Student: The target is aminoacyl-tRNA hydrolase from Trachymyrmex septentrionalis: MYSKRKKKFRMIKKRVALDEYVFYSILNTDIPMELGVAASMITRGILCLYNKLVIDRIKNPYIVQWHSGEHIIVLRGYNHKHLKYLKNETKFVALGTHATYHRWYHNRIMLVLSVFGRKEEIENVFDRLSYLR

The starting nanobody, numbered sequentially along its chain, is: QVQLQESGGGLVQAGGSLRLSCAASGTRVSASLMGWYRQAPGKEREFVATIFKSGSTDYADSVKGRFTISRDNAKNTVYLQMNSLKPEDTAVYYCAVARFRYTPITYWGQGTQVTVSS

Modelled complex:
Amino acid sequence: MYSKRKKKFRMIKKRVALDEYVFYSILNTDIPMELGVAASMITRGILCLYNKLVIDRIKNPYIVQWHSGEHIIVLRGYNHKHLKYLKNETKFVALGTHATYHRWYHNRIMLVLSVFGRKEEIENVFDRLSYLR
Amino acid sequence: QVQLQESGGGLVQAGGSLRLSCAASGTRVSASLMGWYRQAPGKEREFVATIFKSGSTDYADSVKGRFTISRDNAKNTVYLQMNSLKPEDTAVYYCAVARFRYTPITYWGQGTQVTVSS
């Protein structure tokens, strides 16, 4: 017979499995990054966000479901101000966000915006952005 | 090796103007994130202006409307036009370049003194 804890865990997994969860990575194309640096910054941003979500008891089940497809979508952002705008637009609809900065003393410039959440809820924020080529 | 050489500093009366230049070698200014910083005696180095790949710019609030950053890609040089100078603008001005090749690295010039007298 199933324990009450195992039954609750299965119910949470069943609900989460009905939705698609994705990572978005928005690269600041106004910074002249060579391919390897851009790849490194995108990867670090995703890893930082992933680690924050994995340890969150409420949000961890969504990461577990994300592993079924492991979708990561990389898009072009226009500049630092555009990425700041997108971060603000996603903070109430995404399950998590993380901004990766280049820091010059007290000045910082957003290089990558990383966003995780239910695709249906967040994709419209990014519908006008192009894929990174 | 990346090298930055500032010039154009000096003594100027309040309300005057000065143009700083930063000649770069070992990197293309068009392929770099370029900026100006300053450090007054006893204070931390502070942001002044930056110019991005697209040519768009950003400024510290204290200099907006008075200072203009620009670049000349053919001369591989970045400029800071400083107008309506105030005694509070007195500082050593540094050119900086951030390169995003292999790993992000920032290079600094030696600095040029700007002194604004009342």
């Amino acid at each position: 017979m199933y324990s009450k804890r195992k039954k609750k865990f299965r119910m949470i997994k069943k609900r989460v499995a009905l939705d698609e969860y994705v990572f978005y990575s928005i690269l600041n194309t106004d910074i002249p990054m060579e391919l390897g640096v851009a790849a490194s910054m995108i990867t670090r941003g995703i890893l930082c966000l992933y680690n924050k979500l994995v340890i969150d008891r409420i949000k961890n089940p969504y990461i577990v479901q994300w592993h079924s497809g492991e979708h990561i979508i990389v898009l072009r952002g226009y500049n630092h101000k555009h990425l700041k705008y997108l971060k603000n637009e996603t903070k109430f609809v995404a399950l998590g966000t993380h901004a990766t900065y280049h820091r010059w003393y007290h000045n910082r410039i957003m290089l990558v915006l990383s966003v995780f959440g239910r695709k249906e809820e967040i994709e419209n924020v990014f519908d006008r952005l192009s894929y990174l080529r | 090796q990346v090298q930055l050489q500032e010039s154009g500093g000096g003594l100027v009366q309040a309300g005057g103007s000065l143009r700083l230049s930063c000649a770069a070698s070992g990197t293309r200014v068009s392929a770099s994130l370029m900026g100006w910083y300053r450090q007054a005696p006893g204070k931390e180095r502070e942001f002044v202006a930056t110019i991005f790949k697209s040519g768009s710019t950003d400024y510290a609030d204290s200099v907006k409307g008075r200072f203009t950053i620009s670049r000349d890609n053919a001369k591989n040089t970045v400029y800071l036009q400083m107008n309506s100078l105030k005694p509070e603008d007195t500082a050593v001005y540094y050119c900086a370049v951030a390169r995003f090749r292999y790993t992000p690295i920032t290079y600094w010039g030696q600095g040029t003194q700007v002194t604004v007298s009342s």

All structures and binding effects here come from computation, not measurement.

Would A98→F leave the nanobody binding the target any differently?

Tutor: Yes, more weakly, by prediction. A98 in CDR3 nestles against the target's H102 and W104, and the mutant has no reliable binding pose. A phenyl ring probably doesn't fit where a methyl group sat.

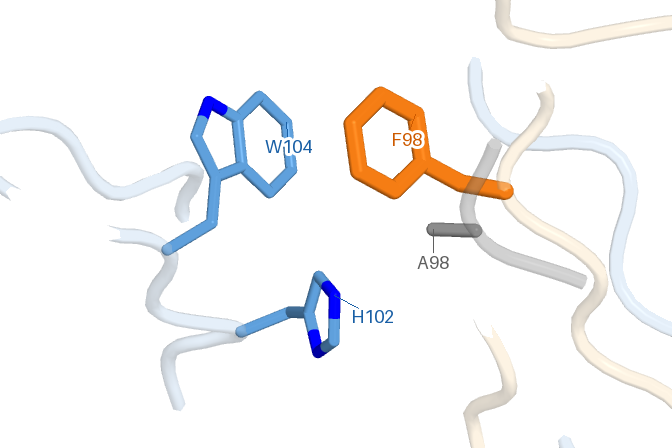
A98→F beside target H102 and W104, with the old side chain gray, the new one orange and target residues blue. Throughout, dashed lines are the polar contacts of just the one model drawn; the text goes by what most predictions agree on, which may be fewer bonds.

Student: Is it a worse binder after F52→L?

Tutor: Yes, it is predicted to bind far worse. F52 in CDR2 lies against the target's D30, I31 and I109. With leucine, no convincing complex emerges, which suggests this patch needs the broad aromatic face as well as hydrophobicity.

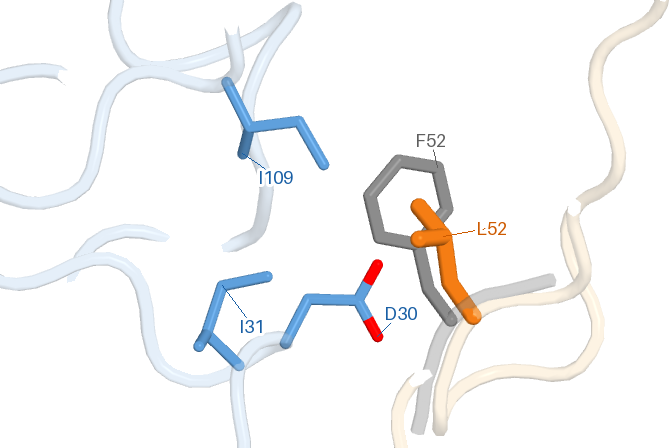
F52→L near target D30, I31 and I109.

Student: What should F100→W/T106→H do to target engagement?

Tutor: Probably weaken it. In CDR3, F100 fits among the target's I31, P32, M33, V37, H102 and L111, and makes a backbone-to-backbone hydrogen bond with E34. T106 only grazes target H102 and W104. The mutant's placement is uncertain; tryptophan may be too bulky, but either edit could be responsible.

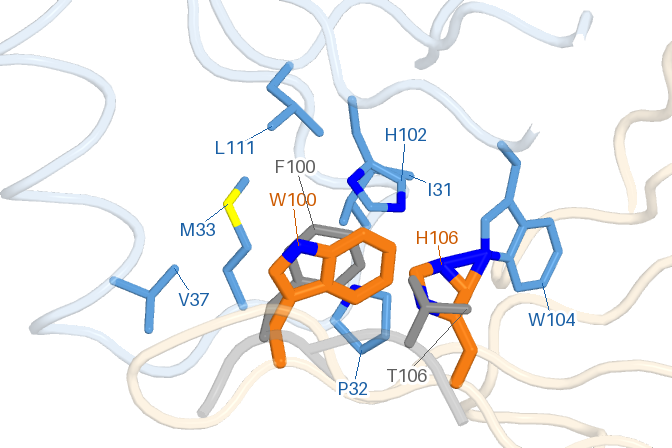
F100→W/T106→H among target I31, M33, V37, H102 and W104.

Student: Does F52→I/Y102→K strengthen or weaken the complex?

Tutor: It weakens the modelled complex greatly, leaving no dependable pose. The binder's Y102, in CDR3, only brushes target V37, so I suspect the loss of F52's ring, though the edits aren't separated.

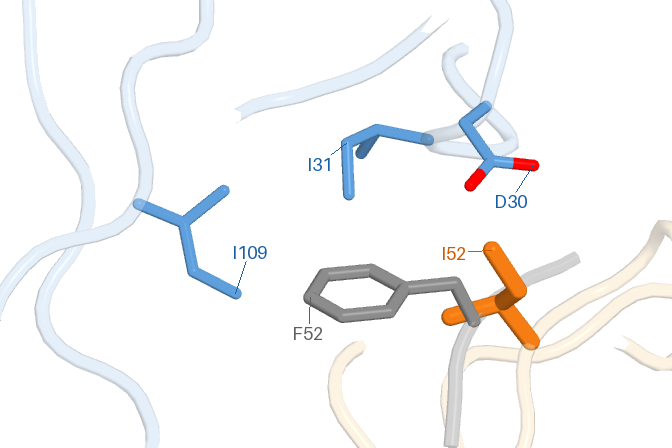
F52→I near target D30, I31 and I109.

Student: Would F100→A change how it binds?

Tutor: Yes, predicted binding is far weaker, with no settled pose. Alanine keeps the backbone groups that could bond to target E34, but leaves the hydrophobic pocket largely empty. Filling that pocket appears essential.

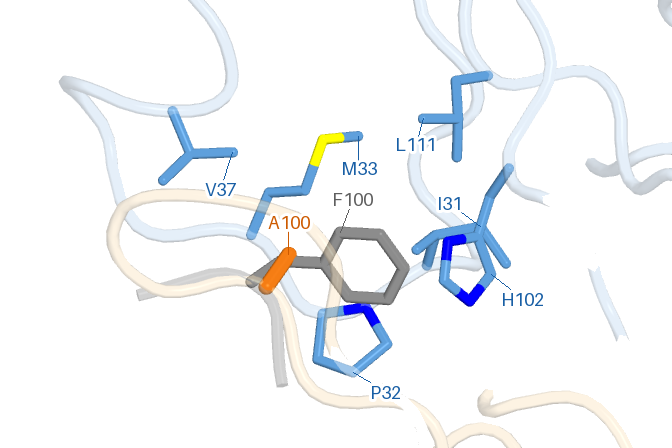
F100→A amid target I31, P32, M33, V37, H102 and L111.

Student: Is F52→I/Y102→Q a worse binder than the template?

Tutor: Yes, far worse in the prediction, again without a credible pose. Neutral glutamine at binder position 102 does no better than lysine, which points toward the shared edit: isoleucine probably can't cover target I31 and I109 as phenylalanine does.

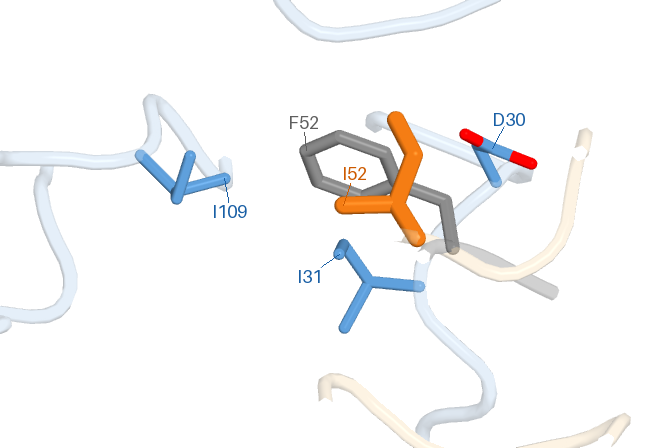
F52→I beside target D30, I31 and I109.

Student: What do you predict for G35→M/F100→V?

Tutor: Probably much weaker engagement. G35 in CDR1 lies just within reach of target W104. Methionine could crowd that spot while valine underfills the F100 pocket, but the pose is too uncertain to apportion blame.

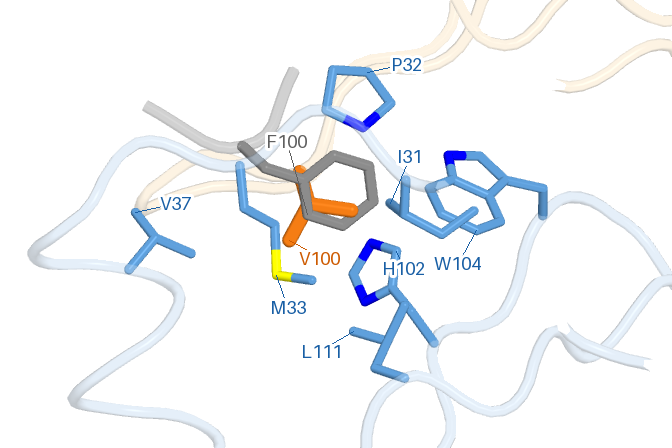
F100→V with target I31, M33, V37, H102 and L111.

Student: Does S56→R/T106→D make the complex stronger or weaker?

Tutor: Stronger, as computed, so this becomes the template. In CDR2, S56 hydrogen-bonds to target D30, whereas R56 only skims D30 and N79. D106 turns threonine's faint contact into hydrogen bonds with target H102 and W104, and rests against W104. Its carboxylate suits those ring NH donors, though the gain belongs to the pair of edits.

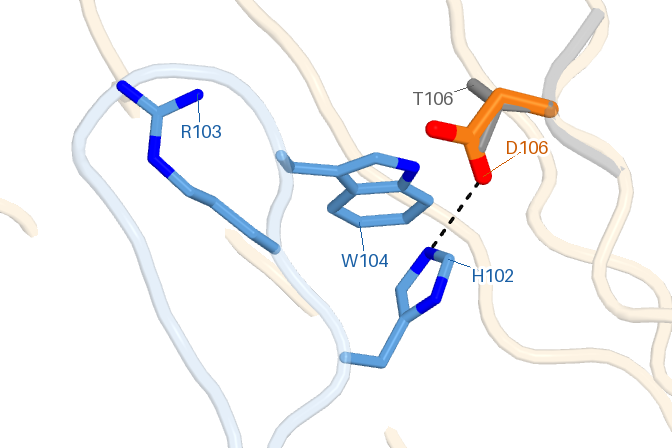
T106→D beside target H102, R103 and W104.

Student: Would D58→E/Y102→I bind any differently from this template?

Tutor: Yes, more strongly in the model, and both edits carry forward. D58 in CDR2 has a salt bridge to target K81. The longer glutamate keeps it, leans on H80 and K81, and hydrogen-bonds to H80. I102 touches target E34 and V37 only lightly. Meanwhile, the binder's R56 gains a salt bridge to target D30 and settles against N79. Glutamate's reach is a plausible cause, but it isn't isolated.

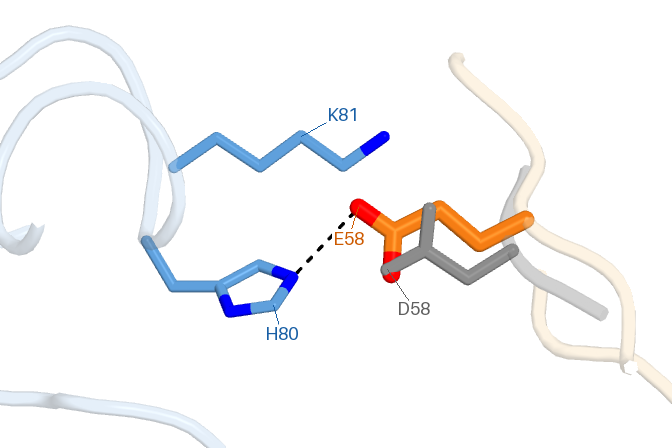
D58→E beside target H80 and K81.

Student: Is the binder worse after the reversion R56→S?

Tutor: Yes, it is expected to bind worse, so arginine stays. Serine restores a hydrogen bond to target D30 but gives up the salt bridge and the N79 contact, and the binder's K53 loses a backbone hydrogen bond to D30. Arginine seems worthwhile despite the target's positive K81 nearby.

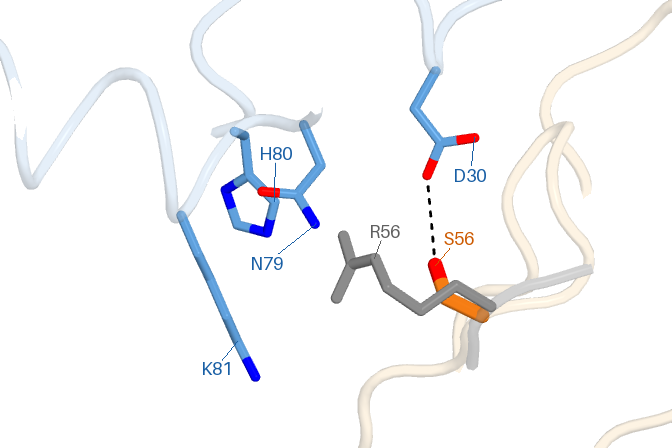
R56→S near target D30, N79, H80 and K81.

Student: What consequence would P104→V have for engagement?

Tutor: Probably little change, and the template keeps proline. This CDR3 residue rests on the target's helical V37 and M41; valine touches those and H102 only lightly. Close packing here seems to matter little.

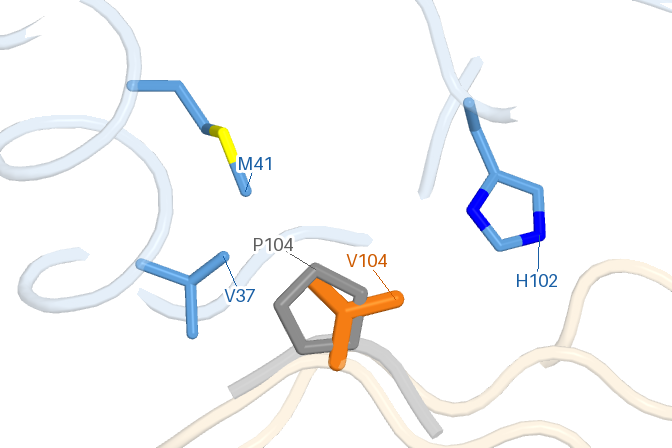
P104→V beside target V37, M41 and H102.

Student: Does R99→E strengthen or weaken the complex?

Tutor: It strengthens the predicted complex and joins the template. The contacts don't explain why: neither residue at this CDR3 position touches the target consistently, and the binder's R101 even loses its salt bridge to target E34. An acid might suit this lysine- and arginine-rich target better, but that is conjecture.

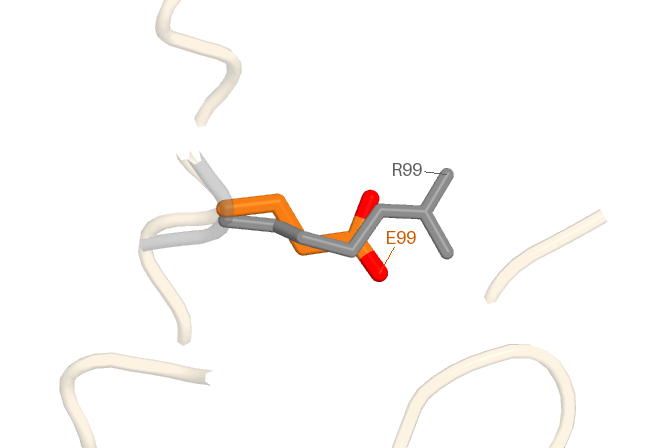
R99→E, with no target residue close enough to be drawn.

Student: Would L33→M/F52→H alter binding?

Tutor: Yes, it is computed to be far weaker, with no trustworthy pose. L33 in CDR1 sits against target I31 and W104, and F52 now reaches target H80 too. Histidine is aromatic but smaller and more polar, so it may cover this patch poorly. Methionine could also contribute.

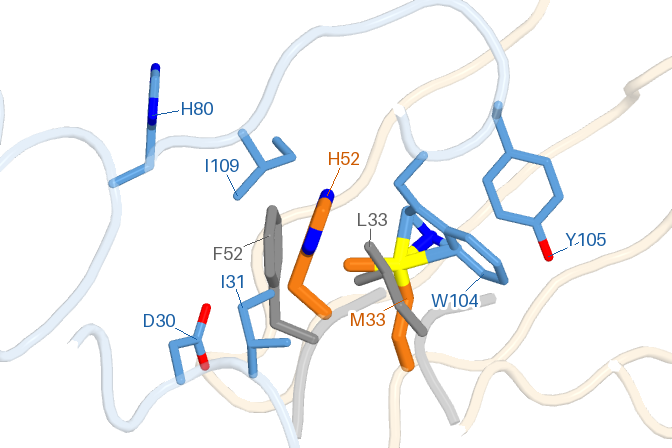
L33→M/F52→H near target D30, I31, H80, W104 and I109.

Student: Is the binder worse with F52→Q/D106→W?

Tutor: Yes, far worse by prediction, and it can't be placed reliably. Glutamine puts a polar amide against target I31 and I109, while tryptophan removes the carboxylate that bonds to target H102. Either could hurt.

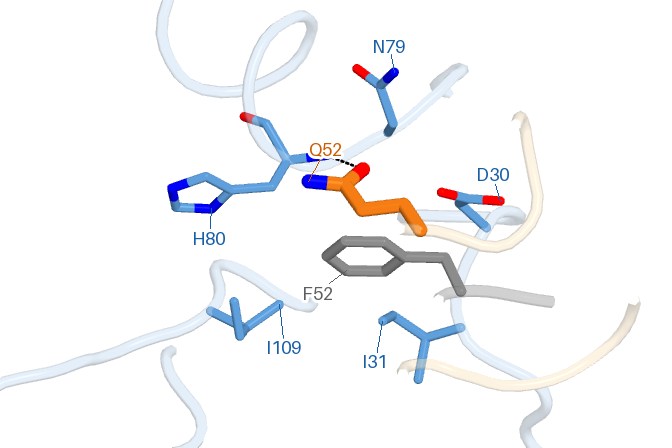
F52→Q near target D30, I31, H80 and I109.

Student: What would you expect from L33→I/E99→N?

Tutor: Probably much weaker engagement. I33 keeps leucine's contacts with target I31 and W104 and adds P32, which F100 also touches. N99, like glutamate, has no steady partner. But the binder's K53 loses its backbone-to-backbone bond with target D30, and E58 its salt bridge to K81. Isoleucine's branching might displace CDR2, or the lost negative charge might matter; this mutant can't distinguish them.

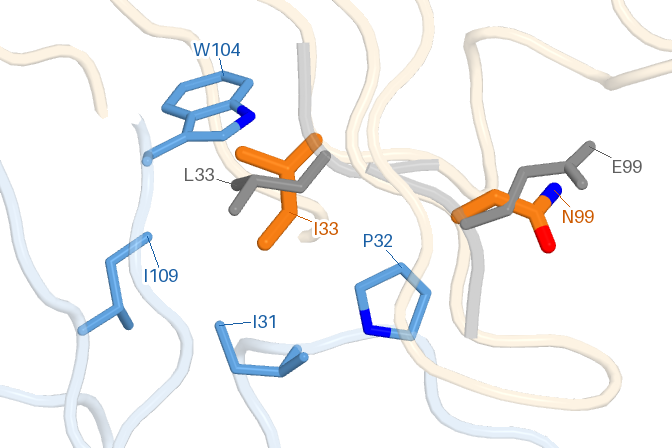
L33→I/E99→N with target I31, P32, W104 and I109.

Student: Does T50→Y/F100→W strengthen the complex or weaken it?

Tutor: It weakens it sharply in the model, with no clear pose. T50 in CDR2 just reaches target W104 and N107. Both edits add bulk, so crowding is plausible, though neither is tested alone.

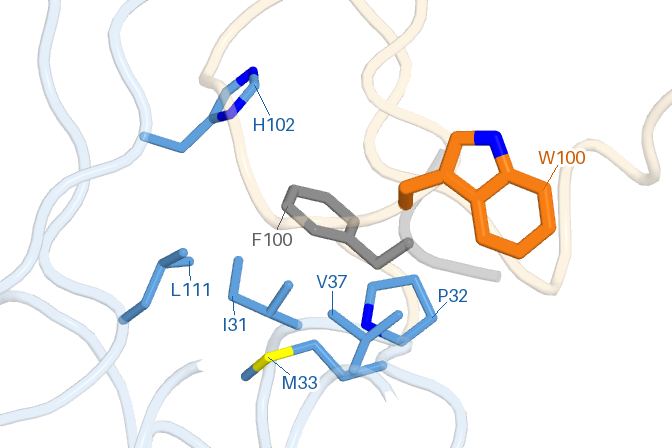
F100→W laid onto the template's pose, amid target I31, M33, V37, H102 and L111.

Student: Would R56→H/F100→V bind differently from the template?

Tutor: Yes, far more weakly, as predicted. H56 only grazes target D30 and N79, losing the salt bridge. V100 still meets target I31, M33, H102 and L111, but loses V37 and the backbone bond to E34. The binder's F52, E58 and R101 also lose their respective contact with H80, salt bridge to K81 and packing against E34. New contacts with target T29, S40 and I109 apparently don't compensate.

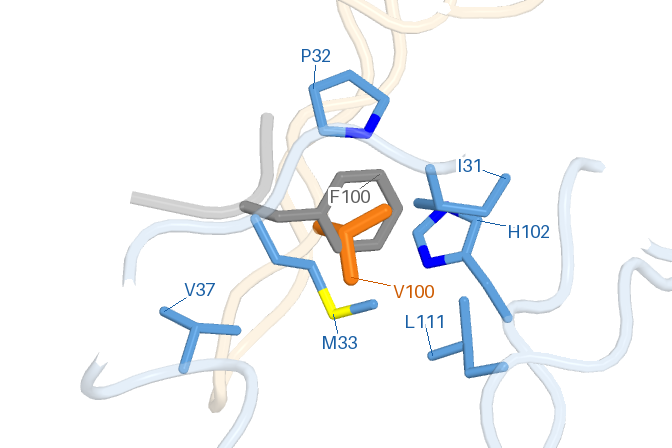
R56→H/F100→V at position 100, with target I31, M33, V37, H102 and L111.

Student: Which design comes out best overall?

Tutor: The template carrying S56→R/D58→E/R99→E/Y102→I/T106→D. Its predicted binding is far better than the starting design's, and its interface is modelled with confidence.

Its sequence is: QVQLQESGGGLVQAGGSLRLSCAASGTRVSASLMGWYRQAPGKEREFVATIFKSGRTEYADSVKGRFTISRDNAKNTVYLQMNSLKPEDTAVYYCAVAEFRITPIDYWGQGTQVTVSS

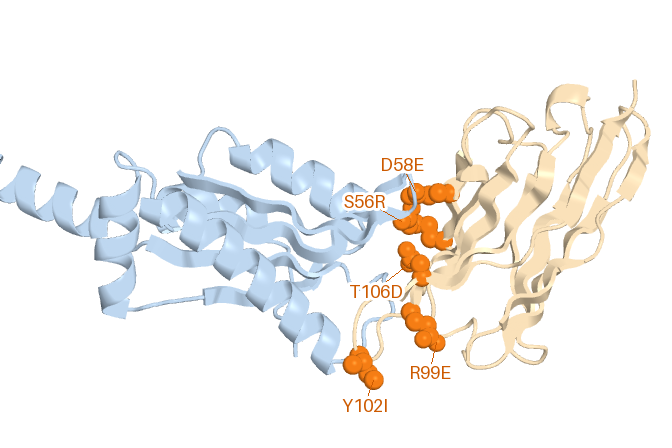
The whole final complex, with the target pale blue, the binder pale orange and side chains that differ from the start as orange spheres.

Student: What does this target want from a binder?

Tutor: The predictions favor two phenylalanines: F100 in the pocket of target I31, M33, V37, H102 and L111, and F52 against target D30, I31, H80 and I109. Every mutant replacing either fares worse. They also favor keeping L33 and a small A98 beside target W104. The framework's Y37, E44, R45, F47 and W108 meet the target's stretch from W104 to N107, though their importance is untested.

Around that core, they favor arginine at binder position 56, joining K53 and S54 at target D30, and glutamate at 99, for unclear reasons. Glutamate at 58, facing target H80 and K81, and aspartate at 106, facing target H102, look useful, but each arrives with another edit, as does I102. Binder position 104 tolerates proline or valine. The predictions argue against shrinking, enlarging or adding polarity to the two phenylalanines, and against crowding target W104 with bulky side chains.